The target is a DUF4258 domain-containing protein from Chromatiaceae.

Target sequence: MSSHAEEEMLDDNLERKDIENAILKGKIDKKMAHDERGTRYRIEGPVRDGRLIHVICRFRENSNLIIITVYAL

Starting nanobody binder, numbered sequentially along its chain: QVQLVETGGGLVQAGGSLRLSCAASGNISGIAIMGWFRQAPGKQRELVAAIFAGGNTFYADSVKGRFTISRDNTKGSVYLQMNSLKPEDTAVYYCAAYRFDSGYGLYDYWGRGTQVTVSS

A model of the two together, with the target as the first chain:
């Protein structure tokens, strides 16, 4: 996870468990245009306090799922 | 610590069907996403279909309406039913699983792939 994503989590009062819940119960709701670093996907999912959040990520080959940014709606 | 084995690939004529299976074993608790990727010669690997632990699915636009992903939660197996196959579906198909680890990311696990060839 990037340091920018960690700052966004603090700004939106999100914890790791919120990200995990949003991914577990979430869905890919947007596929973004491909760039040199690969296709980005948006996962939308719920957190415990009733908010929906977006997780912007890449599914890289032979790498972990890379979380680029996270924000609440 | 998650092992994935694909089966069901092969040669099929355009318009035909195939069903891919992916058997998962090992530490399969904590898998949040399973899916199928494919890679044609000279192209980058692309996400074809995914299924989330909560049951939501995703399909690439090129396969919507033709492919169906499903999962057997008790066995950790995932399936891809491929109908109305086209020559452009020709690729190596890889099963993937994304499992939570101790960090904020998900660790990926991959099968060895199974070849799907669609002749015209």
């Amino acid at each position: 996870m990037s340091s920018h994503a960690e700052e966004e989590m603090l700004d939106d009062n999100l914890e790791r468990k919120d990200i995990e819940n949003a991914i577990l119960k979430g869905k890919i709701d947007k596929k973004m245009a491909h760039d040199e670093r690969g296709t980005r996907y948006r996962i939308e999912g719920p957190v415990r306090d009733g908010r929906l959040i977006h997780v912007i990520c890449r599914f890289r080959e032979n790498s972990n799922l890379i979380i680029i940014t996270v924000y609440a709606l | 610590q998650v092992q994935l084995v694909e089966t069901g690939g092969g040669l099929v004529q355009a318009g035909g069907s195939l069903r891919l299976s992916c058997a998962a074993s090992g530490n399969i608790s904590g898998i949040a996403i399973m899916g199928w990727f494919r890679q044609a010669p000279g192209k980058q690997r692309e996400l074809v279909a995914a299924i989330f632990a909560g049951g939501n699915t995703f399909y690439a636009d090129s396969v919507k309406g033709r492919f169906t992903i499903s999962r057997d939660n008790t066995k950790g197996s995932v399936y891809l039913q491929m109908n109305s196959l086209k020559p452009e579906d020709t690729a190596v198909y890889y099963c993937a699983a994304y499992r939570f680890d101790s960090g904020y990311g998900l660790y990926d696990y991959w099968g060895r792939g199974t070849q799907v060839t669609v002749s015209s």

All structures and outcomes here are computed predictions, and none comes from a binding measurement.

What happens when the starting binder receives I33Y/F100K, in its CDR1 and CDR3 loops?

Prediction: The modelled interaction gets much weaker. Binder Ile33 originally rests against target Ile23 and Phe59, and binder Phe100 against target Glu20, Ile23 and Leu24. The variant cannot be placed reliably, but extra bulk and a charge plausibly suit this largely hydrophobic surface poorly.

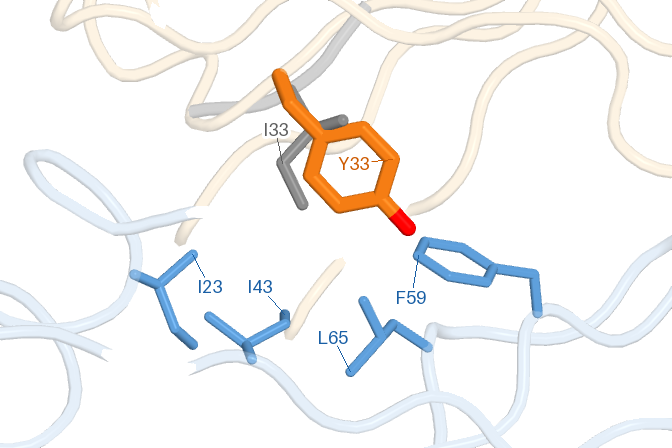
I33Y is overlaid on the earlier pose near target Ile23 and Phe59, with the old side chain gray, the new one orange and target residues blue. Throughout, dashed lines are the polar contacts of just the one model drawn; a bond that most other predictions lack is treated as absent in the text.

How does the starting design respond to Y104S/Y107M in CDR3?

Prediction: The modelled interaction is essentially unchanged, and neither mutation is kept. Binder position 104 only grazes the target before and after. Met107 largely gives up the tyrosine's packing against target Asn64, and binder Asp108 loses its hydrogen bond to the target's Ser63 backbone. Neither tyrosine appears essential.

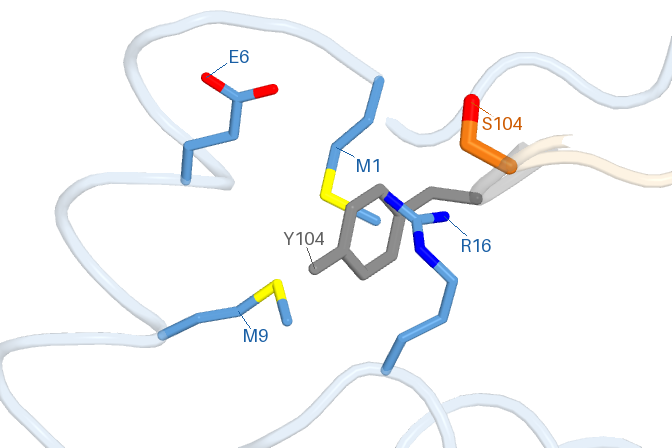
Y104S is shown with target Met1, Glu6 and Arg16.

What follows from F52Y/Y104W, which enlarges an aromatic side chain in both CDR2 and CDR3?

Prediction: The modelled interaction becomes far weaker than at the start, with no dependable placement of the binder. Its Phe52 had nestled among target Gly26, Lys27, Ile28 and Ile43. A hydroxyl may be hard to accommodate there, although the tryptophan could also be responsible.

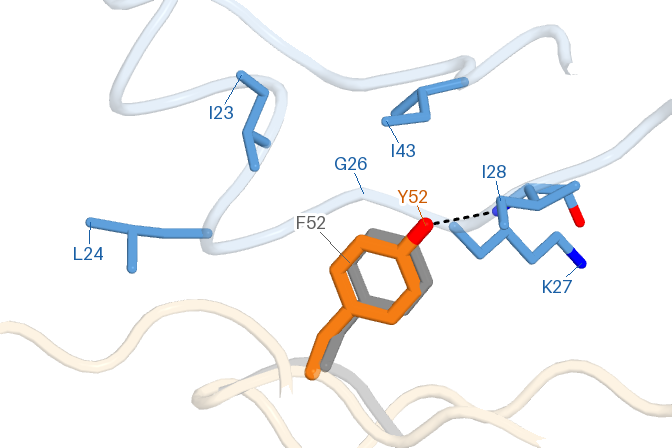
F52Y is shown with target Gly26, Lys27, Ile28 and Ile43.

How does N56Y/Y98F, in CDR2 and CDR3, compare with the start?

Prediction: It weakens the modelled interaction. Binder Asn56 hydrogen-bonds to the backbone of target Lys25 and Gly26, whereas Tyr56 only leans on Lys27. At binder position 98, the ring keeps target Phe59 but loses Leu65. The missing hydrogen bonds are a plausible cause, though the pair does not isolate them.

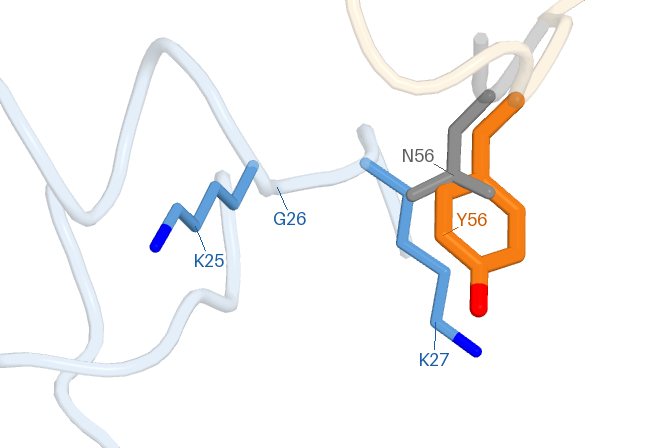
N56Y appears beside target Lys25, Gly26 and Lys27.

What if CDR2 instead carries N56E/F58L?

Prediction: A much weaker modelled interaction results, and the new contacts are too uncertain to describe. Glutamate cannot donate hydrogen bonds from its side chain as binder Asn56 can, and leucine lacks the flat ring that binder Phe58 lays against target Ile28 and Tyr41. Either loss could matter.

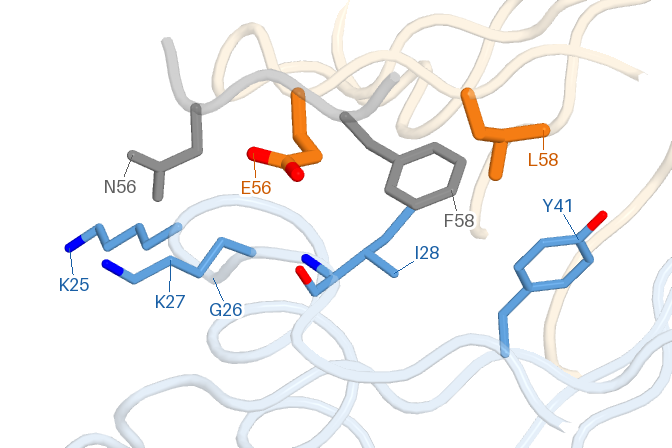
N56E/F58L is shown with target Lys25, Gly26, Ile28 and Tyr41.

What do two leucines, A53L/F100L in CDR2 and CDR3, do to the starting design?

Prediction: They make the modelled interaction much weaker. Binder position 53 only brushes target Leu24 either way. Leu100 still meets target Glu20 and Leu24 but misses Ile23, suggesting that it covers this helix less well than phenylalanine. Binder Ile33 and Asn56 also lose packing against target Phe59 and Gly26, respectively.

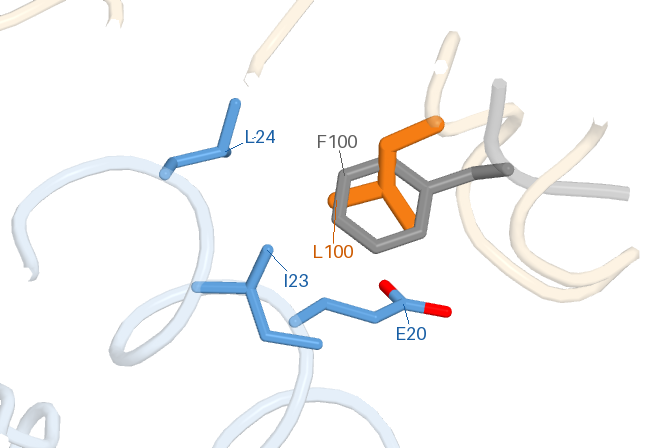
F100L appears with target Glu20, Ile23 and Leu24.

Which way does N56Y/F100R move the starting design?

Prediction: The modelled interaction weakens sharply, leaving no trustworthy bound arrangement. The pair removes both the binder amide that bonds to the target backbone and the ring lying on target Ile23 and Leu24. Arginine could in principle pair with target Glu20, but nothing here indicates such compensation.

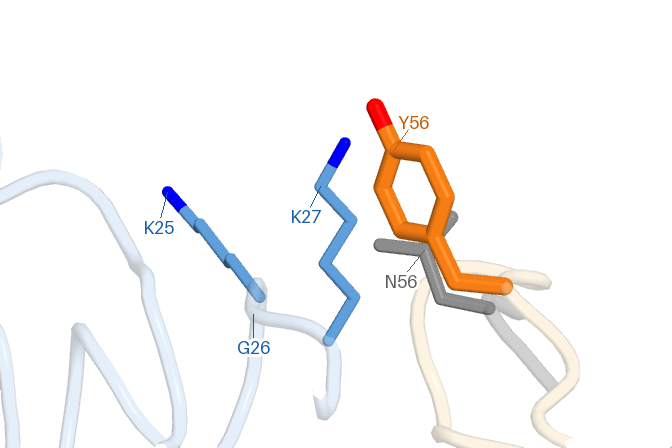
N56Y is drawn with target Lys25, Gly26 and Lys27.

What is the effect of F100Y/S102P, both in CDR3?

Prediction: The modelled interaction is much weaker than at the start. Binder Tyr100 retains target Glu20 but loses Ile23 and Leu24, while Pro102 lacks even the serine's faint contact with target Arg16. Other losses include the backbone hydrogen bond between binder Gly54 and target Leu24. The added hydroxyl or the proline's rigidity may shift how the binder sits.

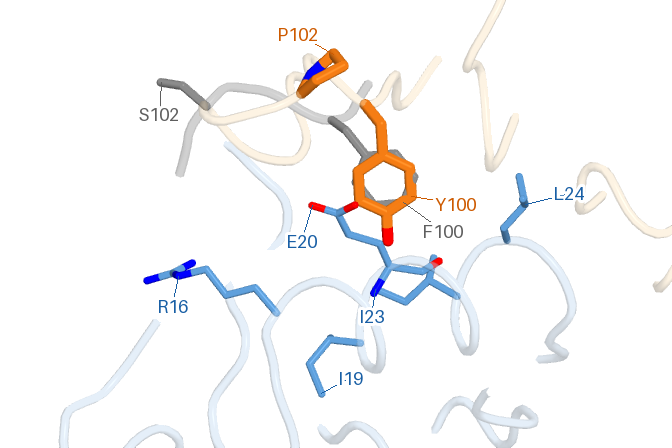
F100Y/S102P is shown with target Arg16, Glu20, Ile23 and Leu24.

How does the starting design fare with Y107K/D108G, toward the end of CDR3?

Prediction: The modelled interaction gets much stronger, making this the best design so far. Binder Lys107 hardly reaches target Asn64, where the tyrosine had packed. Binder Asp108 had lain against target Asn62 and Asn64 and bonded to the Ser63 backbone; Gly108 instead hydrogen-bonds through its own backbone to Asn64.

Binder Arg45 gains a hydrogen bond to target Asn62, and binder Tyr98 and Trp110 settle against Asn64 and Asn62, respectively, although binder Ile33 loses target Phe59. Removing the aspartate side chain may let this target segment fit more closely, but the two mutations share the credit and both are carried forward.

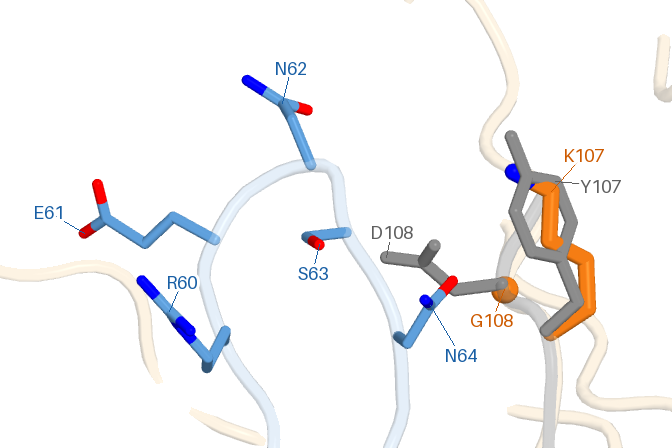
Y107K/D108G appears beside target residues Arg60 through Asn64.

On this new background, what does F58M/Y104E do?

Prediction: The modelled interaction gets weaker. Binder Met58 keeps the ring's partners, target Ile28 and Tyr41. Binder Tyr104, which in this background packs against target Met1 and Arg16, becomes a glutamate that only skims Arg16. Lost packing may contribute, and the opposite charges yield no salt bridge.

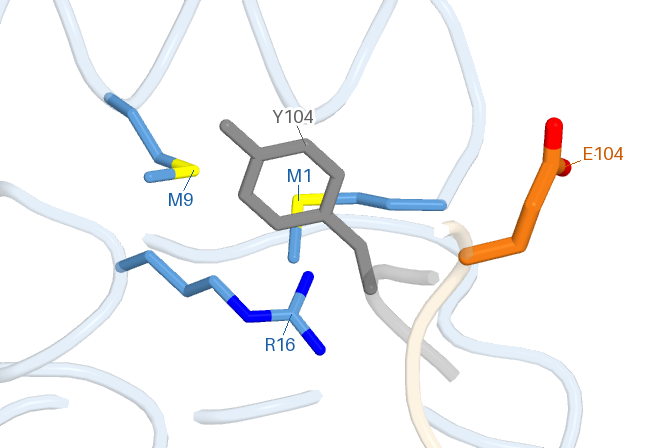
Y104E is shown with target Met1, Met9 and Arg16.

Does F58Y/L106F, in CDR2 and CDR3, alter the picture?

Prediction: The modelled interaction stays about level with the best design so far, and the pair is not kept. Binder Tyr58 still meets target Ile28 and Tyr41. Phe106 preserves the leucine's packing against target Ile23 and Leu65 and its backbone bond to Leu65, while adding Glu20. Gains may be offset by losses, including the contact of binder Phe100 with target Ile23.

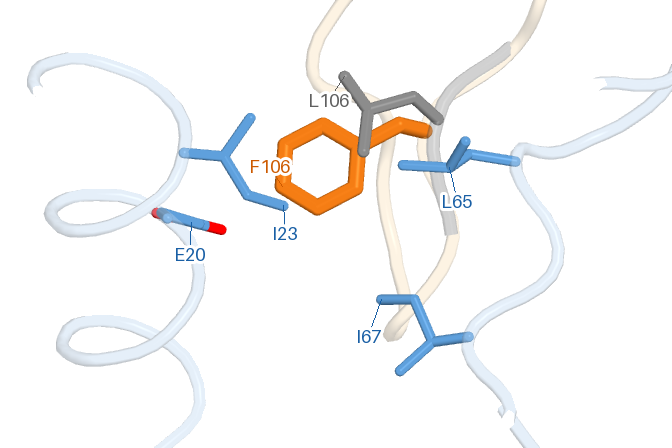
L106F appears among target Glu20, Ile23, Leu65 and Ile67.

What comes of adding I33M/F52Y, in CDR1 and CDR2, to the best design so far?

Prediction: The modelled interaction becomes much weaker. Binder position 33 trades target Ile23 for Phe59. Tyr52 gains a hydrogen bond to the target's Ile28 backbone but loses packing against Gly26 and Ile43. The new bond may not repay a poorer fit, though the methionine's share is unknown.

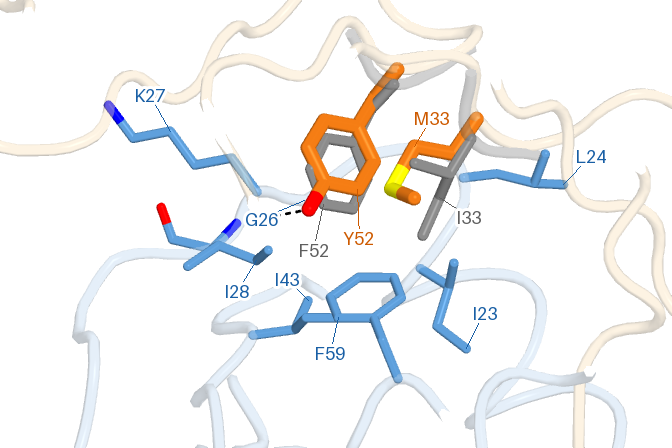
I33M/F52Y is shown with target Ile23, Ile28, Ile43 and Phe59.

How does the CDR3 pair Y98F/Y104L perform?

Prediction: It strengthens the modelled interaction, and both mutations join the best design so far. Binder Phe98 keeps the tyrosine's contacts with target Phe59, Asn64 and Leu65, while Leu104 keeps target Met1 but loses Arg16. These contacts do not explain the gain. Y98F is evidently acceptable here, which hints that N56Y was the liability when those two were paired.

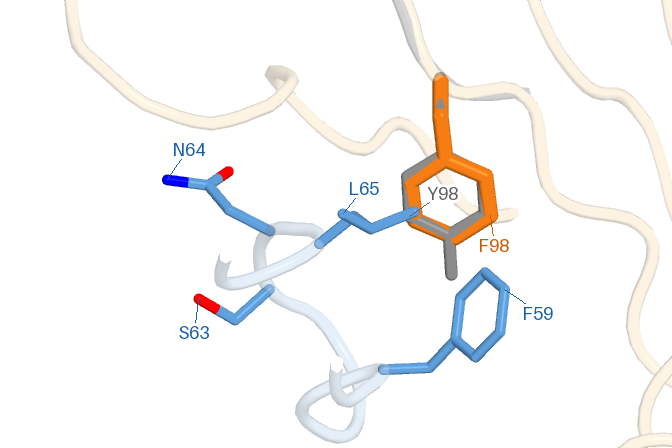
Y98F is drawn with target Phe59, Asn64 and Leu65.

With those mutations in place, what does F98D/S102F do in CDR3?

Prediction: The modelled interaction gets far weaker. Binder Asp98 holds only target Leu65, losing Phe59 and Asn64, and Phe102 loses the serine's backbone hydrogen bond to target Arg16. The salt bridge from binder Arg45 to target Glu61 also disappears. A charge beside hydrophobic residues is probably costly, despite new contacts between binder Trp110 and target Ser63.

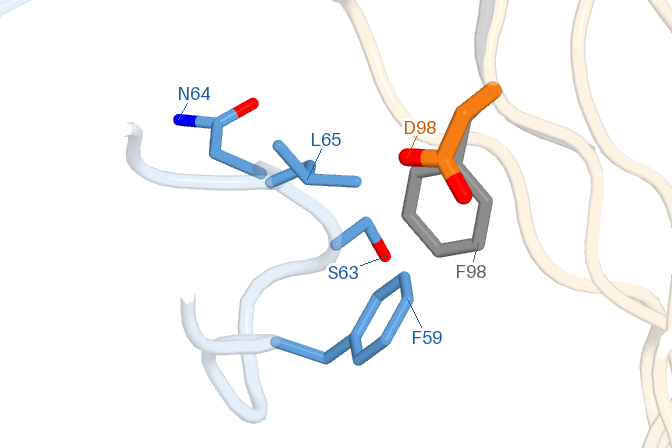
F98D appears with target Phe59, Ser63, Asn64 and Leu65.

How does F58Y/F98L compare with the best design so far?

Prediction: Its modelled interaction is weaker. Binder Tyr58 keeps the same partners, while Leu98 retains target Phe59 and Leu65 but loses Asn64. Binder Arg45 also parts from target Glu61 and Asn62. Since F58Y appeared earlier in a neutral pair, losing the ring at 98 is the likelier cause.

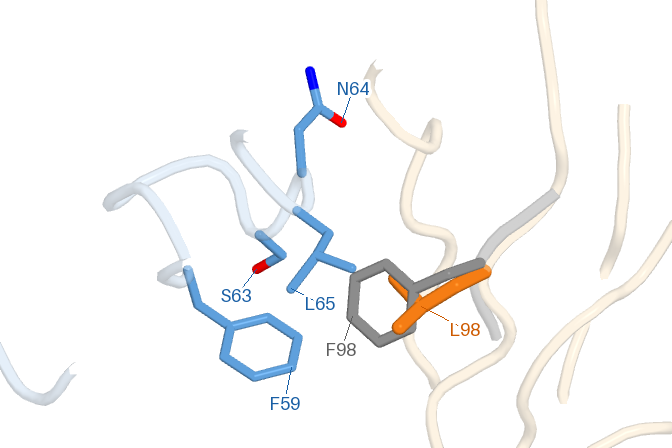
F98L is shown beside target Phe59, Asn64 and Leu65.

What happens with N56I/F98P?

Prediction: The modelled interaction weakens greatly, and the binder has no reliable position on the target. Isoleucine cannot reproduce the side-chain hydrogen bond from binder Asn56 to the target's Gly26 backbone. Proline removes the ring facing target Phe59, Asn64 and Leu65, and may also distort CDR3.

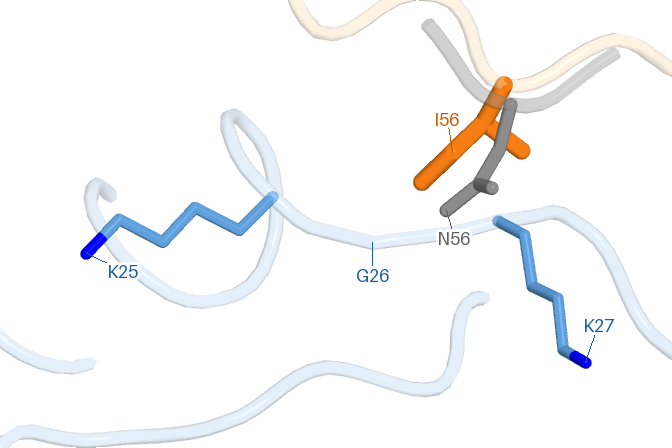
N56I is overlaid on the earlier pose beside target Lys25, Gly26 and Lys27.

What results from F98L/L104V, which shrinks two CDR3 side chains?

Prediction: The modelled interaction is weaker than in the best design so far. Binder Val104 maintains contact with target Met1, but Leu98 again loses target Asn64. Binder Arg45 loses its salt bridge to target Glu61, and binder Ser102 its bond to target Arg16. The recurring pattern suggests that a ring at 98 helps support neighboring contacts.

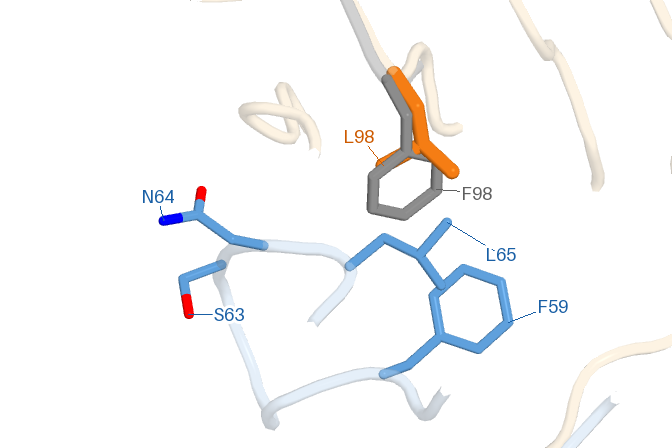
F98L is drawn with target Phe59, Ser63, Asn64 and Leu65.

The best design overall carries Y98F/Y104L/Y107K/D108G, and its modelled interaction is much stronger than that of the start, with a confidently predicted interface.

Final sequence: QVQLVETGGGLVQAGGSLRLSCAASGNISGIAIMGWFRQAPGKQRELVAAIFAGGNTFYADSVKGRFTISRDNTKGSVYLQMNSLKPEDTAVYYCAAFRFDSGLGLKGYWGRGTQVTVSS

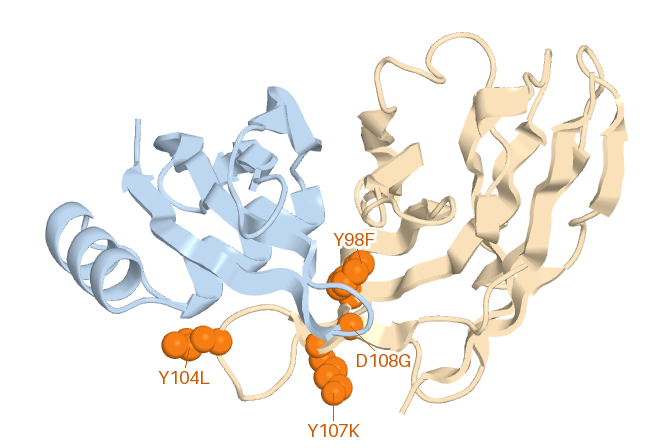
The whole final complex shows the target in pale blue, the binder in pale orange and the side chains that differ from the start as orange spheres.

Against this target, the predictions favor hydrophobic packing supported by hydrogen bonds involving the backbone. In CDR2, they favor Phe52 against target Ile28 and Ile43, Asn56 bonding to the target's Gly26 backbone, and an aromatic residue at 58 over target Ile28 and Tyr41. In CDR3, they favor Phe98 against target Phe59, Asn64 and Leu65, Phe100 on the target helix at Ile23 and Leu24, and leucine or phenylalanine at 106 beside target Leu65.

Lys107 with Gly108 gives the largest predicted gain, alongside target residues Asn62 to Asn64, and Leu104 is favored together with Phe98. The binder framework takes part too: Phe37 and Leu47 cover target Phe59, while Arg45 and Trp110 engage the target around Glu61 and Asn62.

The predictions disfavor designs that replace binder Phe100 or Asn56, put tyrosine at 52, enlarge Ile33 or remove the aromatic ring at 98. Because the mutations all come in pairs, each of these single-position preferences remains an inference.